# Mutating a minibinder against ribosomal protein eL30

A phenylalanine stands beside a proline in a loop of eL30, a protein of the large ribosomal subunit. Together with a valine, a leucine and an arginine on nearby helices, this loop formed the site for an 87-residue minibinder.

Target sequence: MLELGKKIAQAVATGKVIIGTERSLKALKRGQAKLVIVASNCAPEALEDAQHYSRLSGVELRVYEGDNVSLGLACGKPFSVDMLVVLDPGSSNILGTEGRR

Starting binder: SEEFREFFEEVVLFGYAFARMVLGEGLPLEEVERQAEEWFRKSFEDVKEEFEEMNLSEEEKREFLRRLREFFRELLEEMRRYAREHN

In silico complex, binder last:
């Protein structure tokens, strides 16, 4: 949680991140996403869609260990965020291949 | 409108959540101000972008931003007072 939140902040600052359920699902469908992150209280319908499209695209889906308020704060947004997708990690290591190292 | 009121209340609540987070770190006053001003600046841009997902008139958008500006100014003053007393 704390570690992922910092990676999200870094990706938002230095990379390219799409914030919002509709916009995120669109990016997933278009094959633009490299990672999808959902809040722990993401609406079930949206979560199912994200799971479906991420599976089809070979994109990792991660559940943020915080609610949509916590995820919004991690993104630096002044509102709740249920879902986001990373298009470009920038200088962050958010794509998860180096999570232990 | 109902959309206006609901969204504004949400942004206000996030402003307070942000303030609590920053002030809880025990940072010196200058750093509190720097982080707050940056967060407020980004928040204005984020709110404007979010308007594209909403059914607000141009008049409503201008009023929202006017009220938001006033709220952030007042919140910054509260954060300054707190930091001077406790940090």
């Amino acid at each position: 949680m704390l570690e992922l939140g910092k990676k999200i902040a870094q990706a938002v600052a230095t990379g390219k991140v799409i914030i919002g359920t509709e916009r995120s699902l669109k990016a997933l469908k278009r094959g633009q996403a490299k990672l999808v992150i959902v809040a722990s209280n993401c609406a079930p319908e949206a979560l199912e869609d994200a799971q479906h499209y991420s599976r089809l695209s070979g994109v990792e889906l991660r559940v943020y260990e915080g609610d949509n308020v916590s995820l919004g704060l991690a993104c630096g947004k002044p509102f709740s965020v249920d879902m986001l997708v990373v298009l470009d990690p920038g200088s962050s290591n958010i794509l998860g291949t180096e999570g232990r190292r | 409108s109902e959309e206006f009121r609901e969204f504004f209340e949400e942004v206000v609540l996030f402003g307070y959540a942000f303030a609590r987070m920053v002030l809880g770190e025990g940072l010196p006053l200058e750093e509190v101000e720097r982080q707050a001003e940056e967060w407020f600046r980004k928040s204005f841009e984020d709110v404007k972008e979010e308007f594209e997902e909403m059914n607000l008139s141009e008049e409503e958008k201008r009023e929202f931003l006017r009220r938001l500006r006033e709220f952030f100014r007042e919140l910054l003053e509260e954060m300054r007072r707190y930091a001077r007393e406790h940090n």

Nothing was measured experimentally; all structures and binding effects are computed predictions. Each design was made from and compared with the current lead, initially the starting binder. Residues belong to the binder unless labelled as the target's.

## Ala17→Ser + Glu49→Trp

Ala17 on helix 1 grazed target Leu73, and Glu49 on helix 2 grazed target Arg23. The pair was predicted to diminish binding. No reliable binding mode emerged, which such marginal contacts do not readily explain.

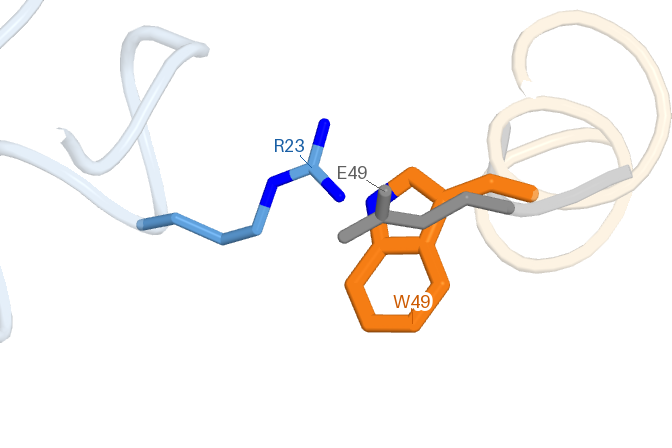
Glu49→Trp beside target Arg23, with the old side chain gray, the new one orange and the target's residues blue. In every panel, a dashed line is a polar contact in that particular model; the text goes by what most predictions agree on, which may be fewer bonds.

## Phe7→Leu + Ser43→Trp

Phe7 on helix 1 rested against target Phe79, and Ser43 on helix 2 against target Pro78. This design was expected to be a weaker binder. Its placement was uncertain, perhaps because an aromatic contact vanished or tryptophan crowded the loop.

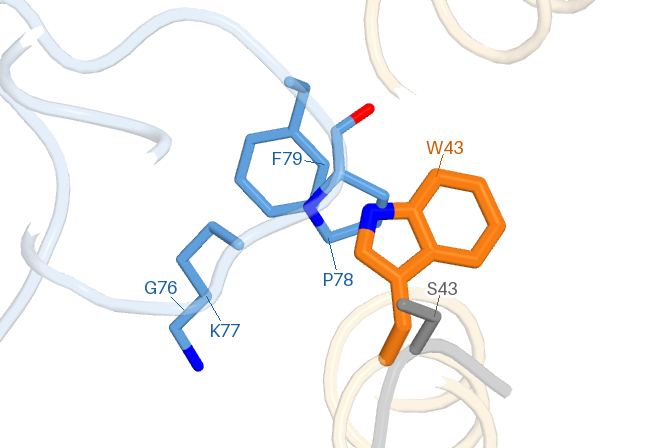
Ser43→Trp, overlaid on the earlier pose, near target Pro78 and Phe79.

## Asp46→Trp + Glu49→Gln

Asp46 on helix 2 formed a salt bridge with target Lys77 and touched target Pro78 and Phe79; Glu49 was peripheral. The mutations were predicted to destabilize the complex. No clear pose remained, possibly reflecting the removal of acids facing a basic surface.

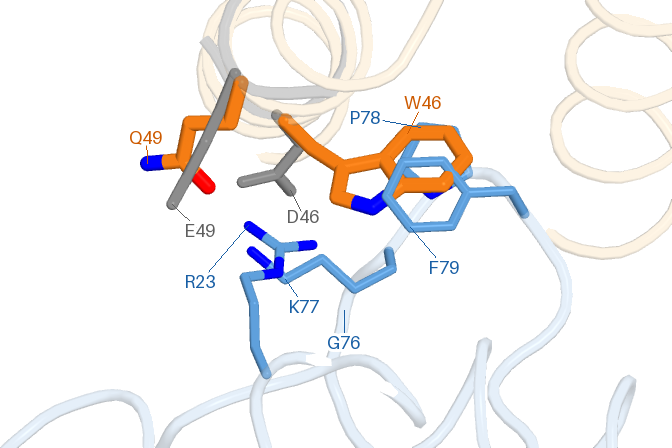
Asp46→Trp + Glu49→Gln, overlaid on the earlier pose, near target Arg23 and Lys77.

## Ala17→Leu + Ser43→Phe + Glu50→Val

Ala17 skimmed target Leu73 and Ser43 met target Pro78, while Glu50 on helix 2 paired with target Arg23 and touched target Phe79. The combination was expected to hurt. Docking became uncertain, with the lost salt bridge and bulk at position 43 both plausible causes.

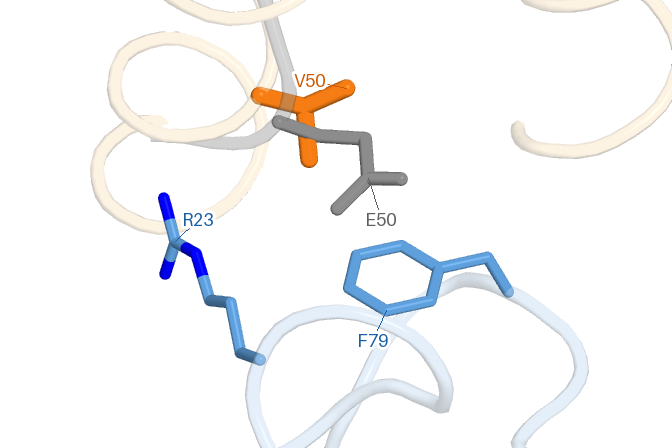
Glu50→Val beside target Arg23 and Phe79.

## Glu10→Trp + Phe18→Tyr

On helix 1, Glu10 touched target Phe79 and hydrogen-bonded to target Ser80, including its backbone; Phe18 brushed target Leu73. These changes were predicted to be damaging. The binder had no dependable pose, perhaps because tryptophan cannot accept hydrogen bonds as a carboxylate does.

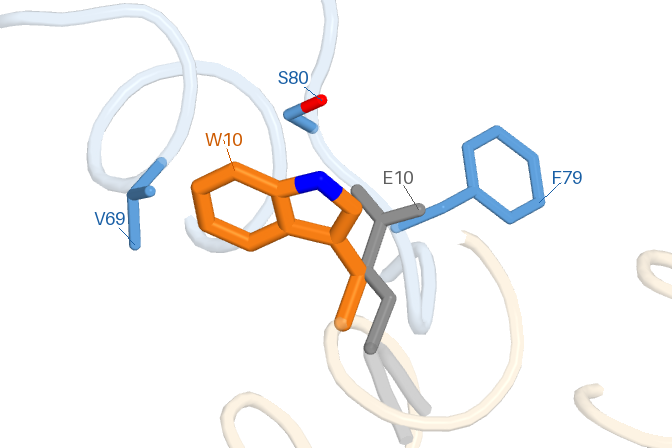
Glu10→Trp near target Val69, Phe79 and Ser80.

## Phe14→Met + Met21→Arg + Glu53→Tyr

Phe14 on helix 1 spanned the target's helix (Val69, Gly72, Leu73) and loop (Pro78, Phe79, Ser80). Met21, farther along, had no steady partner, and Glu53 on helix 2 formed a salt bridge with target Arg23. The trio was predicted to boost binding greatly and became the current lead.

Met14 kept the same neighbours, Arg21 reached target Leu73, and Tyr53 lay against target Arg23. Elsewhere, Asp46 left target Phe79, and Lys42 approached the like-charged target Lys77. Flexible methionine may fit more easily, and aromatic rings pack well against arginine, but no mutation can be credited alone.

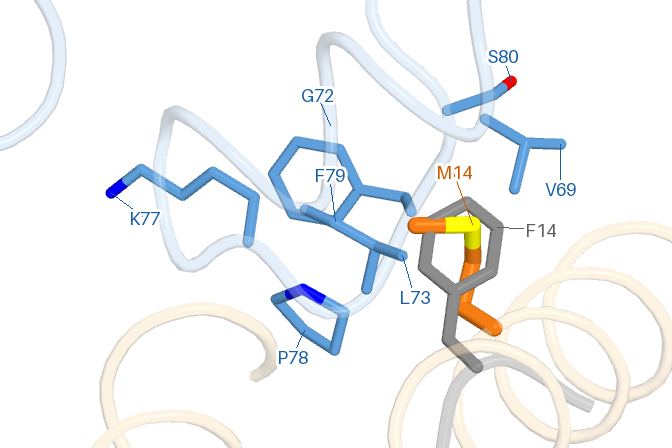
Phe14→Met among target Val69, Leu73, Pro78 and Phe79.

## Arg21→Lys + Trp39→Lys + Glu50→Asp

Arg21 touched target Leu73, Trp39 on helix 2 covered target Pro78, and Glu50 paired with target Arg23. A much weaker binder was expected. It could not be placed reliably; aspartate may fall short of the arginine, and lysine offers proline no ring to lie against.

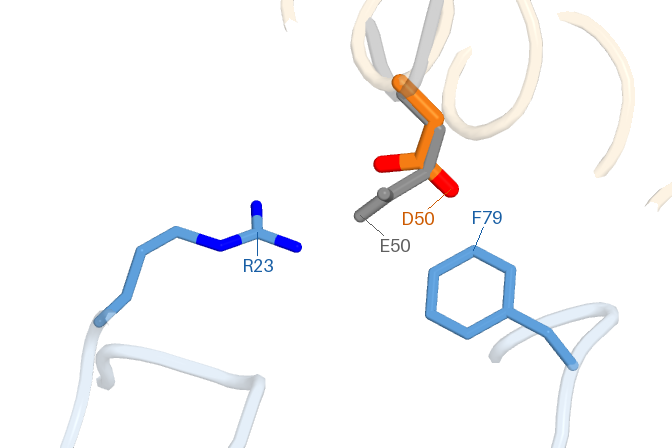
Glu50→Asp, overlaid on the earlier pose, beside target Arg23 and Phe79.

## Ala17→Leu + Ser43→Leu

Ala17 lightly contacted target Val69 and Leu73, and Ser43 adjoined target Pro78. The leucines were predicted to destabilize the complex severely. No convincing arrangement emerged. Crowding at position 43 would fit the earlier results with tryptophan and phenylalanine.

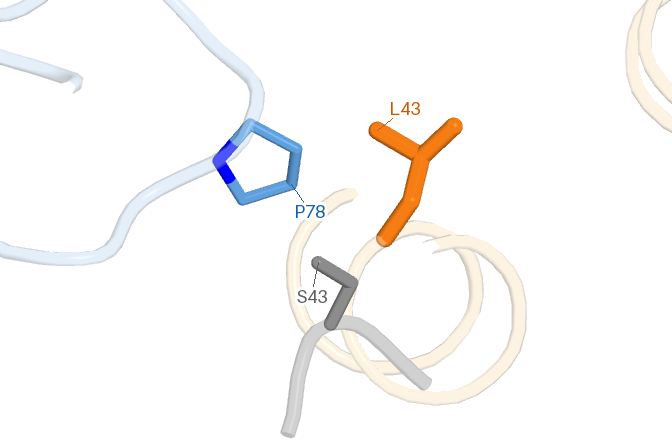
Ser43→Leu beside target Pro78.

## Glu10→Asp + Val11→Ala + Tyr53→Arg

Glu10 hydrogen-bonded to target Ser80, neighbouring Val11 grazed target Pro78, and Tyr53 met target Arg23. This set was expected to hurt badly. The pose was unresolved; a shorter acid might miss its partner, and Arg53 could repel the target's arginine.

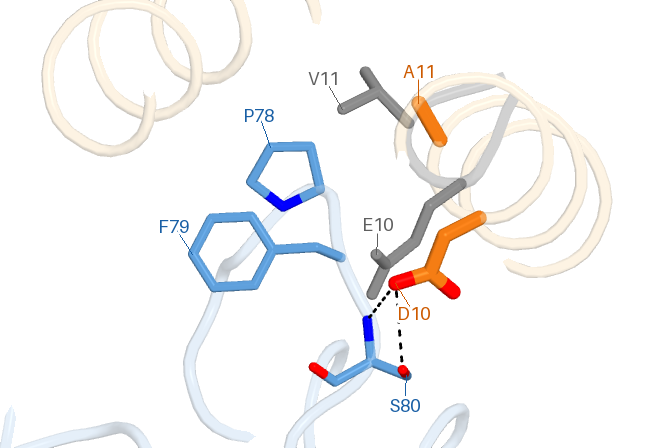
Glu10→Asp + Val11→Ala near target Pro78, Phe79 and Ser80.

## Phe7→Ala + Arg21→Leu + Glu50→Asp

Phe7 and Glu50 both contacted target Phe79, Glu50 also paired with target Arg23, and Arg21 met target Leu73. Predicted binding diminished sharply. No trustworthy pose was found, perhaps because two shortened side chains left the target's phenylalanine poorly covered.

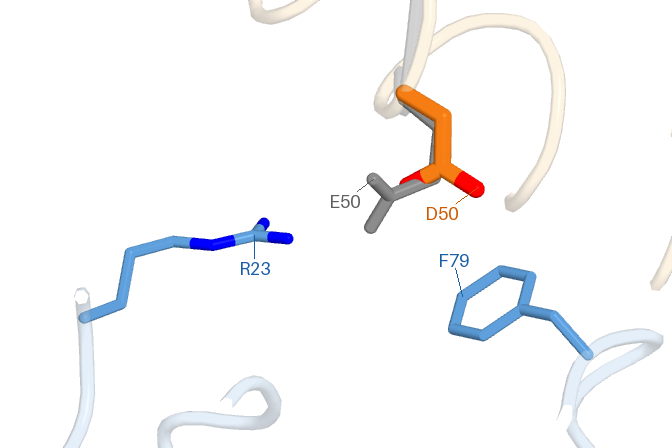
Glu50→Asp, superimposed on the earlier pose, with target Arg23 and Phe79.

## Met14→Asn + Arg20→Glu + Trp39→Tyr

Met14 bridged the target's helix and loop, Arg20 on helix 1 had no lasting contact, and Trp39 covered target Pro78. The mutations were predicted to be damaging.

Asn14 retained the loop and hydrogen-bonded to target Ser80 but lost the helix, while Glu10 lost target Phe79 and Ser80. Tyr39 still met target Pro78, and Glu20 stayed unengaged. The polar amide may have displaced Glu10 while abandoning hydrophobic surface.

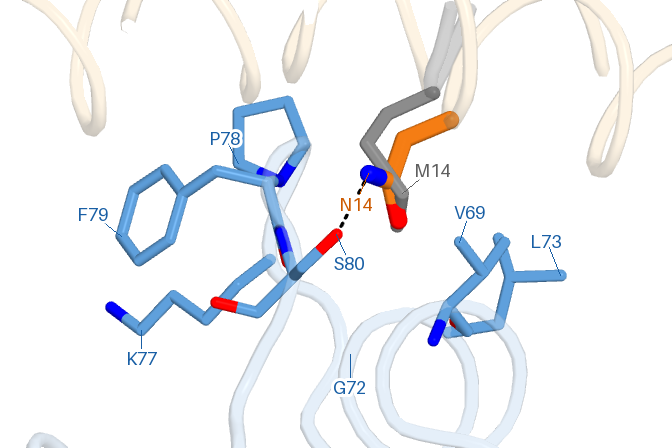
Met14→Asn among target Val69, Leu73, Pro78, Phe79 and Ser80.

## Phe7→Gln + Glu10→Ile + Glu50→Asp

All three original residues touched target Phe79, and the glutamates also engaged target Ser80 and Arg23. This design was expected to be a far weaker binder. Its orientation was uncertain, plausibly because aromatic packing and polar pairing were disturbed together.

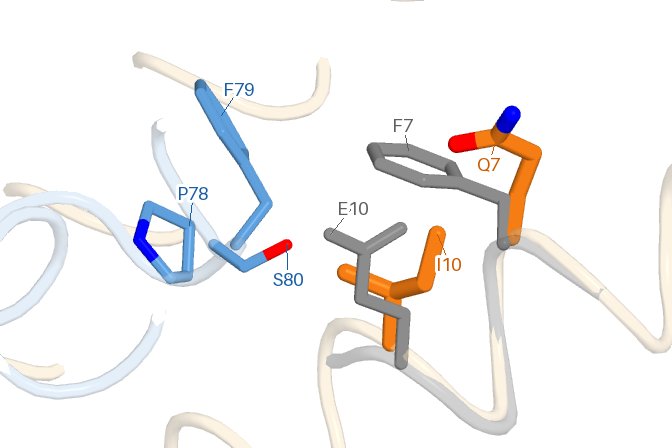
Phe7→Gln + Glu10→Ile, overlaid on the earlier pose, near target Phe79 and Ser80.

## Val11→Ile + Ser43→Val + Glu50→Gln

Ser43 and, faintly, Val11 touched target Pro78, while Glu50 paired with target Arg23. The changes were predicted to be highly damaging. No clear binding mode survived; neutral glutamine cannot form a salt bridge, and the larger branched residues may crowd the proline.

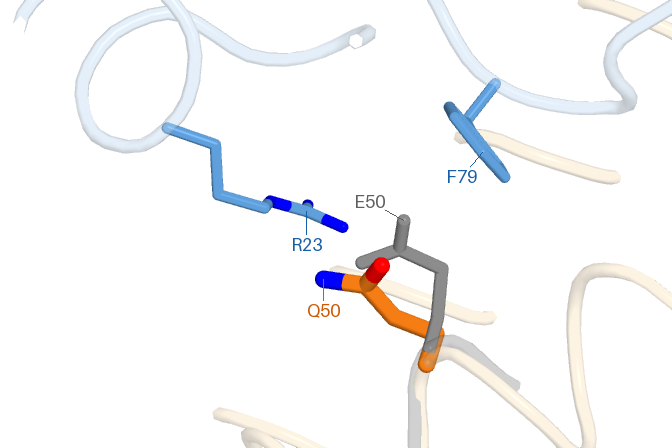
Glu50→Gln, overlaid on the earlier pose, beside target Arg23 and Phe79.

## Met14→Thr + Ala17→Leu

Met14 stretched across the target's helix and loop, whereas Ala17 scarcely reached target Val69 and Leu73. The pair was expected to help, and this design became the current lead.

Thr14 touched only target Leu73 and Pro78, while Leu17 covered target Val69, Ser70 and Leu73. Phe18 and Trp39 also closed onto target Leu73. Glu10 traded its bond to the backbone of target Ser80 for packing against that residue.

Leu17 had appeared in two poorer designs, both with larger residues at positions 14 and 43. Threonine may have made room for it, or retaining Ser43 may have been the difference.

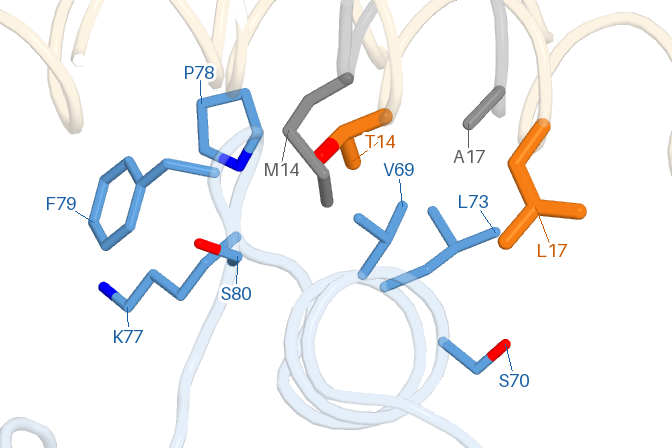
Met14→Thr + Ala17→Leu near target Val69, Ser70, Leu73 and Pro78.

## Leu13→Thr + Tyr53→Val

Leu13 on helix 1 leaned on target Val69, and Tyr53 on target Arg23. The mutations were predicted to diminish binding greatly. Thr13 kept its partner, but Val53 had none; Val11 gained target Pro78, and Glu10 lost its packing against target Ser80. Uncovering the arginine probably mattered, though threonine's polarity could also have contributed.

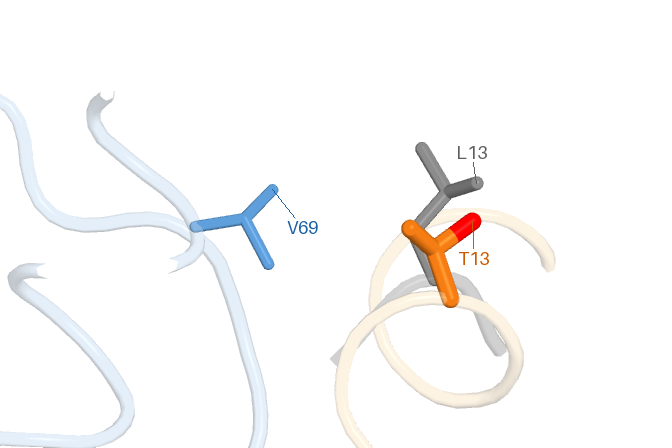
Leu13→Thr beside target Val69.

## Thr14→Trp + Trp39→Met + Lys42→Tyr

Thr14 and Trp39 both contacted target Leu73 and Pro78. Lys42 on helix 2 hydrogen-bonded to the backbone of target Gly76, near target Lys77. Strong destabilization of the complex was predicted. The binder lacked a reliable pose, possibly because Trp14 overfilled the centre while its neighbours surrendered packing and a hydrogen bond.

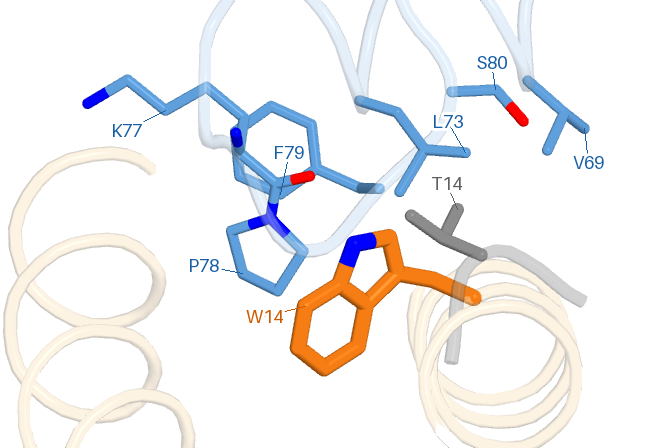
Thr14→Trp among target Val69, Leu73, Pro78 and Phe79.

## Phe14→Thr + Ala17→Leu + Met21→Arg + Glu53→Tyr

The best design overall carried these four mutations. Its interface was modelled with confidence, and it was expected to be a much stronger binder than the start.

Final binder: SEEFREFFEEVVLTGYLFARRVLGEGLPLEEVERQAEEWFRKSFEDVKEEFEYMNLSEEEKREFLRRLREFFRELLEEMRRYAREHN

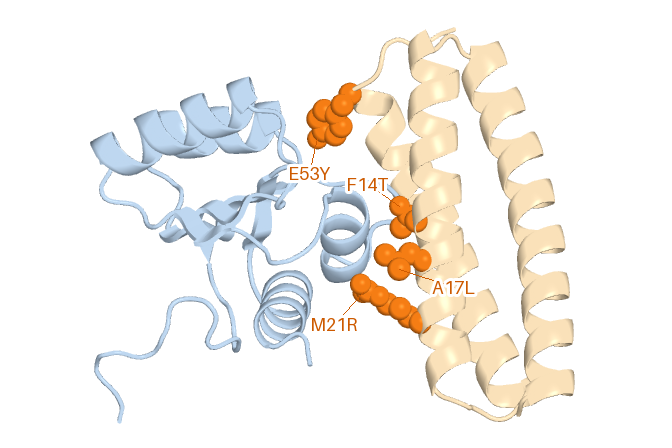
The final complex, with the target pale blue, the binder pale orange and side chains differing from the start as orange spheres.

Because mutations always came in groups, preferences at single positions remain inferences. Against the target's helix at Val69 and Leu73, the predictions favored nonpolar packing from Leu13, Leu17, Phe18 and the long side chain of Arg21, with compact Thr14 alongside Leu17. Along the loop, they favored aromatic Phe7 on target Phe79, Trp39 and small Ser43 on target Pro78, and the acids Glu10 and Asp46 at target Ser80 and Lys77, respectively. Target Arg23 was best served by charged Glu50 and aromatic Tyr53.

The predictions disfavored designs that enlarged position 43, shortened or neutralized those acids, put asparagine or tryptophan at position 14, or replaced Tyr53 with arginine or valine.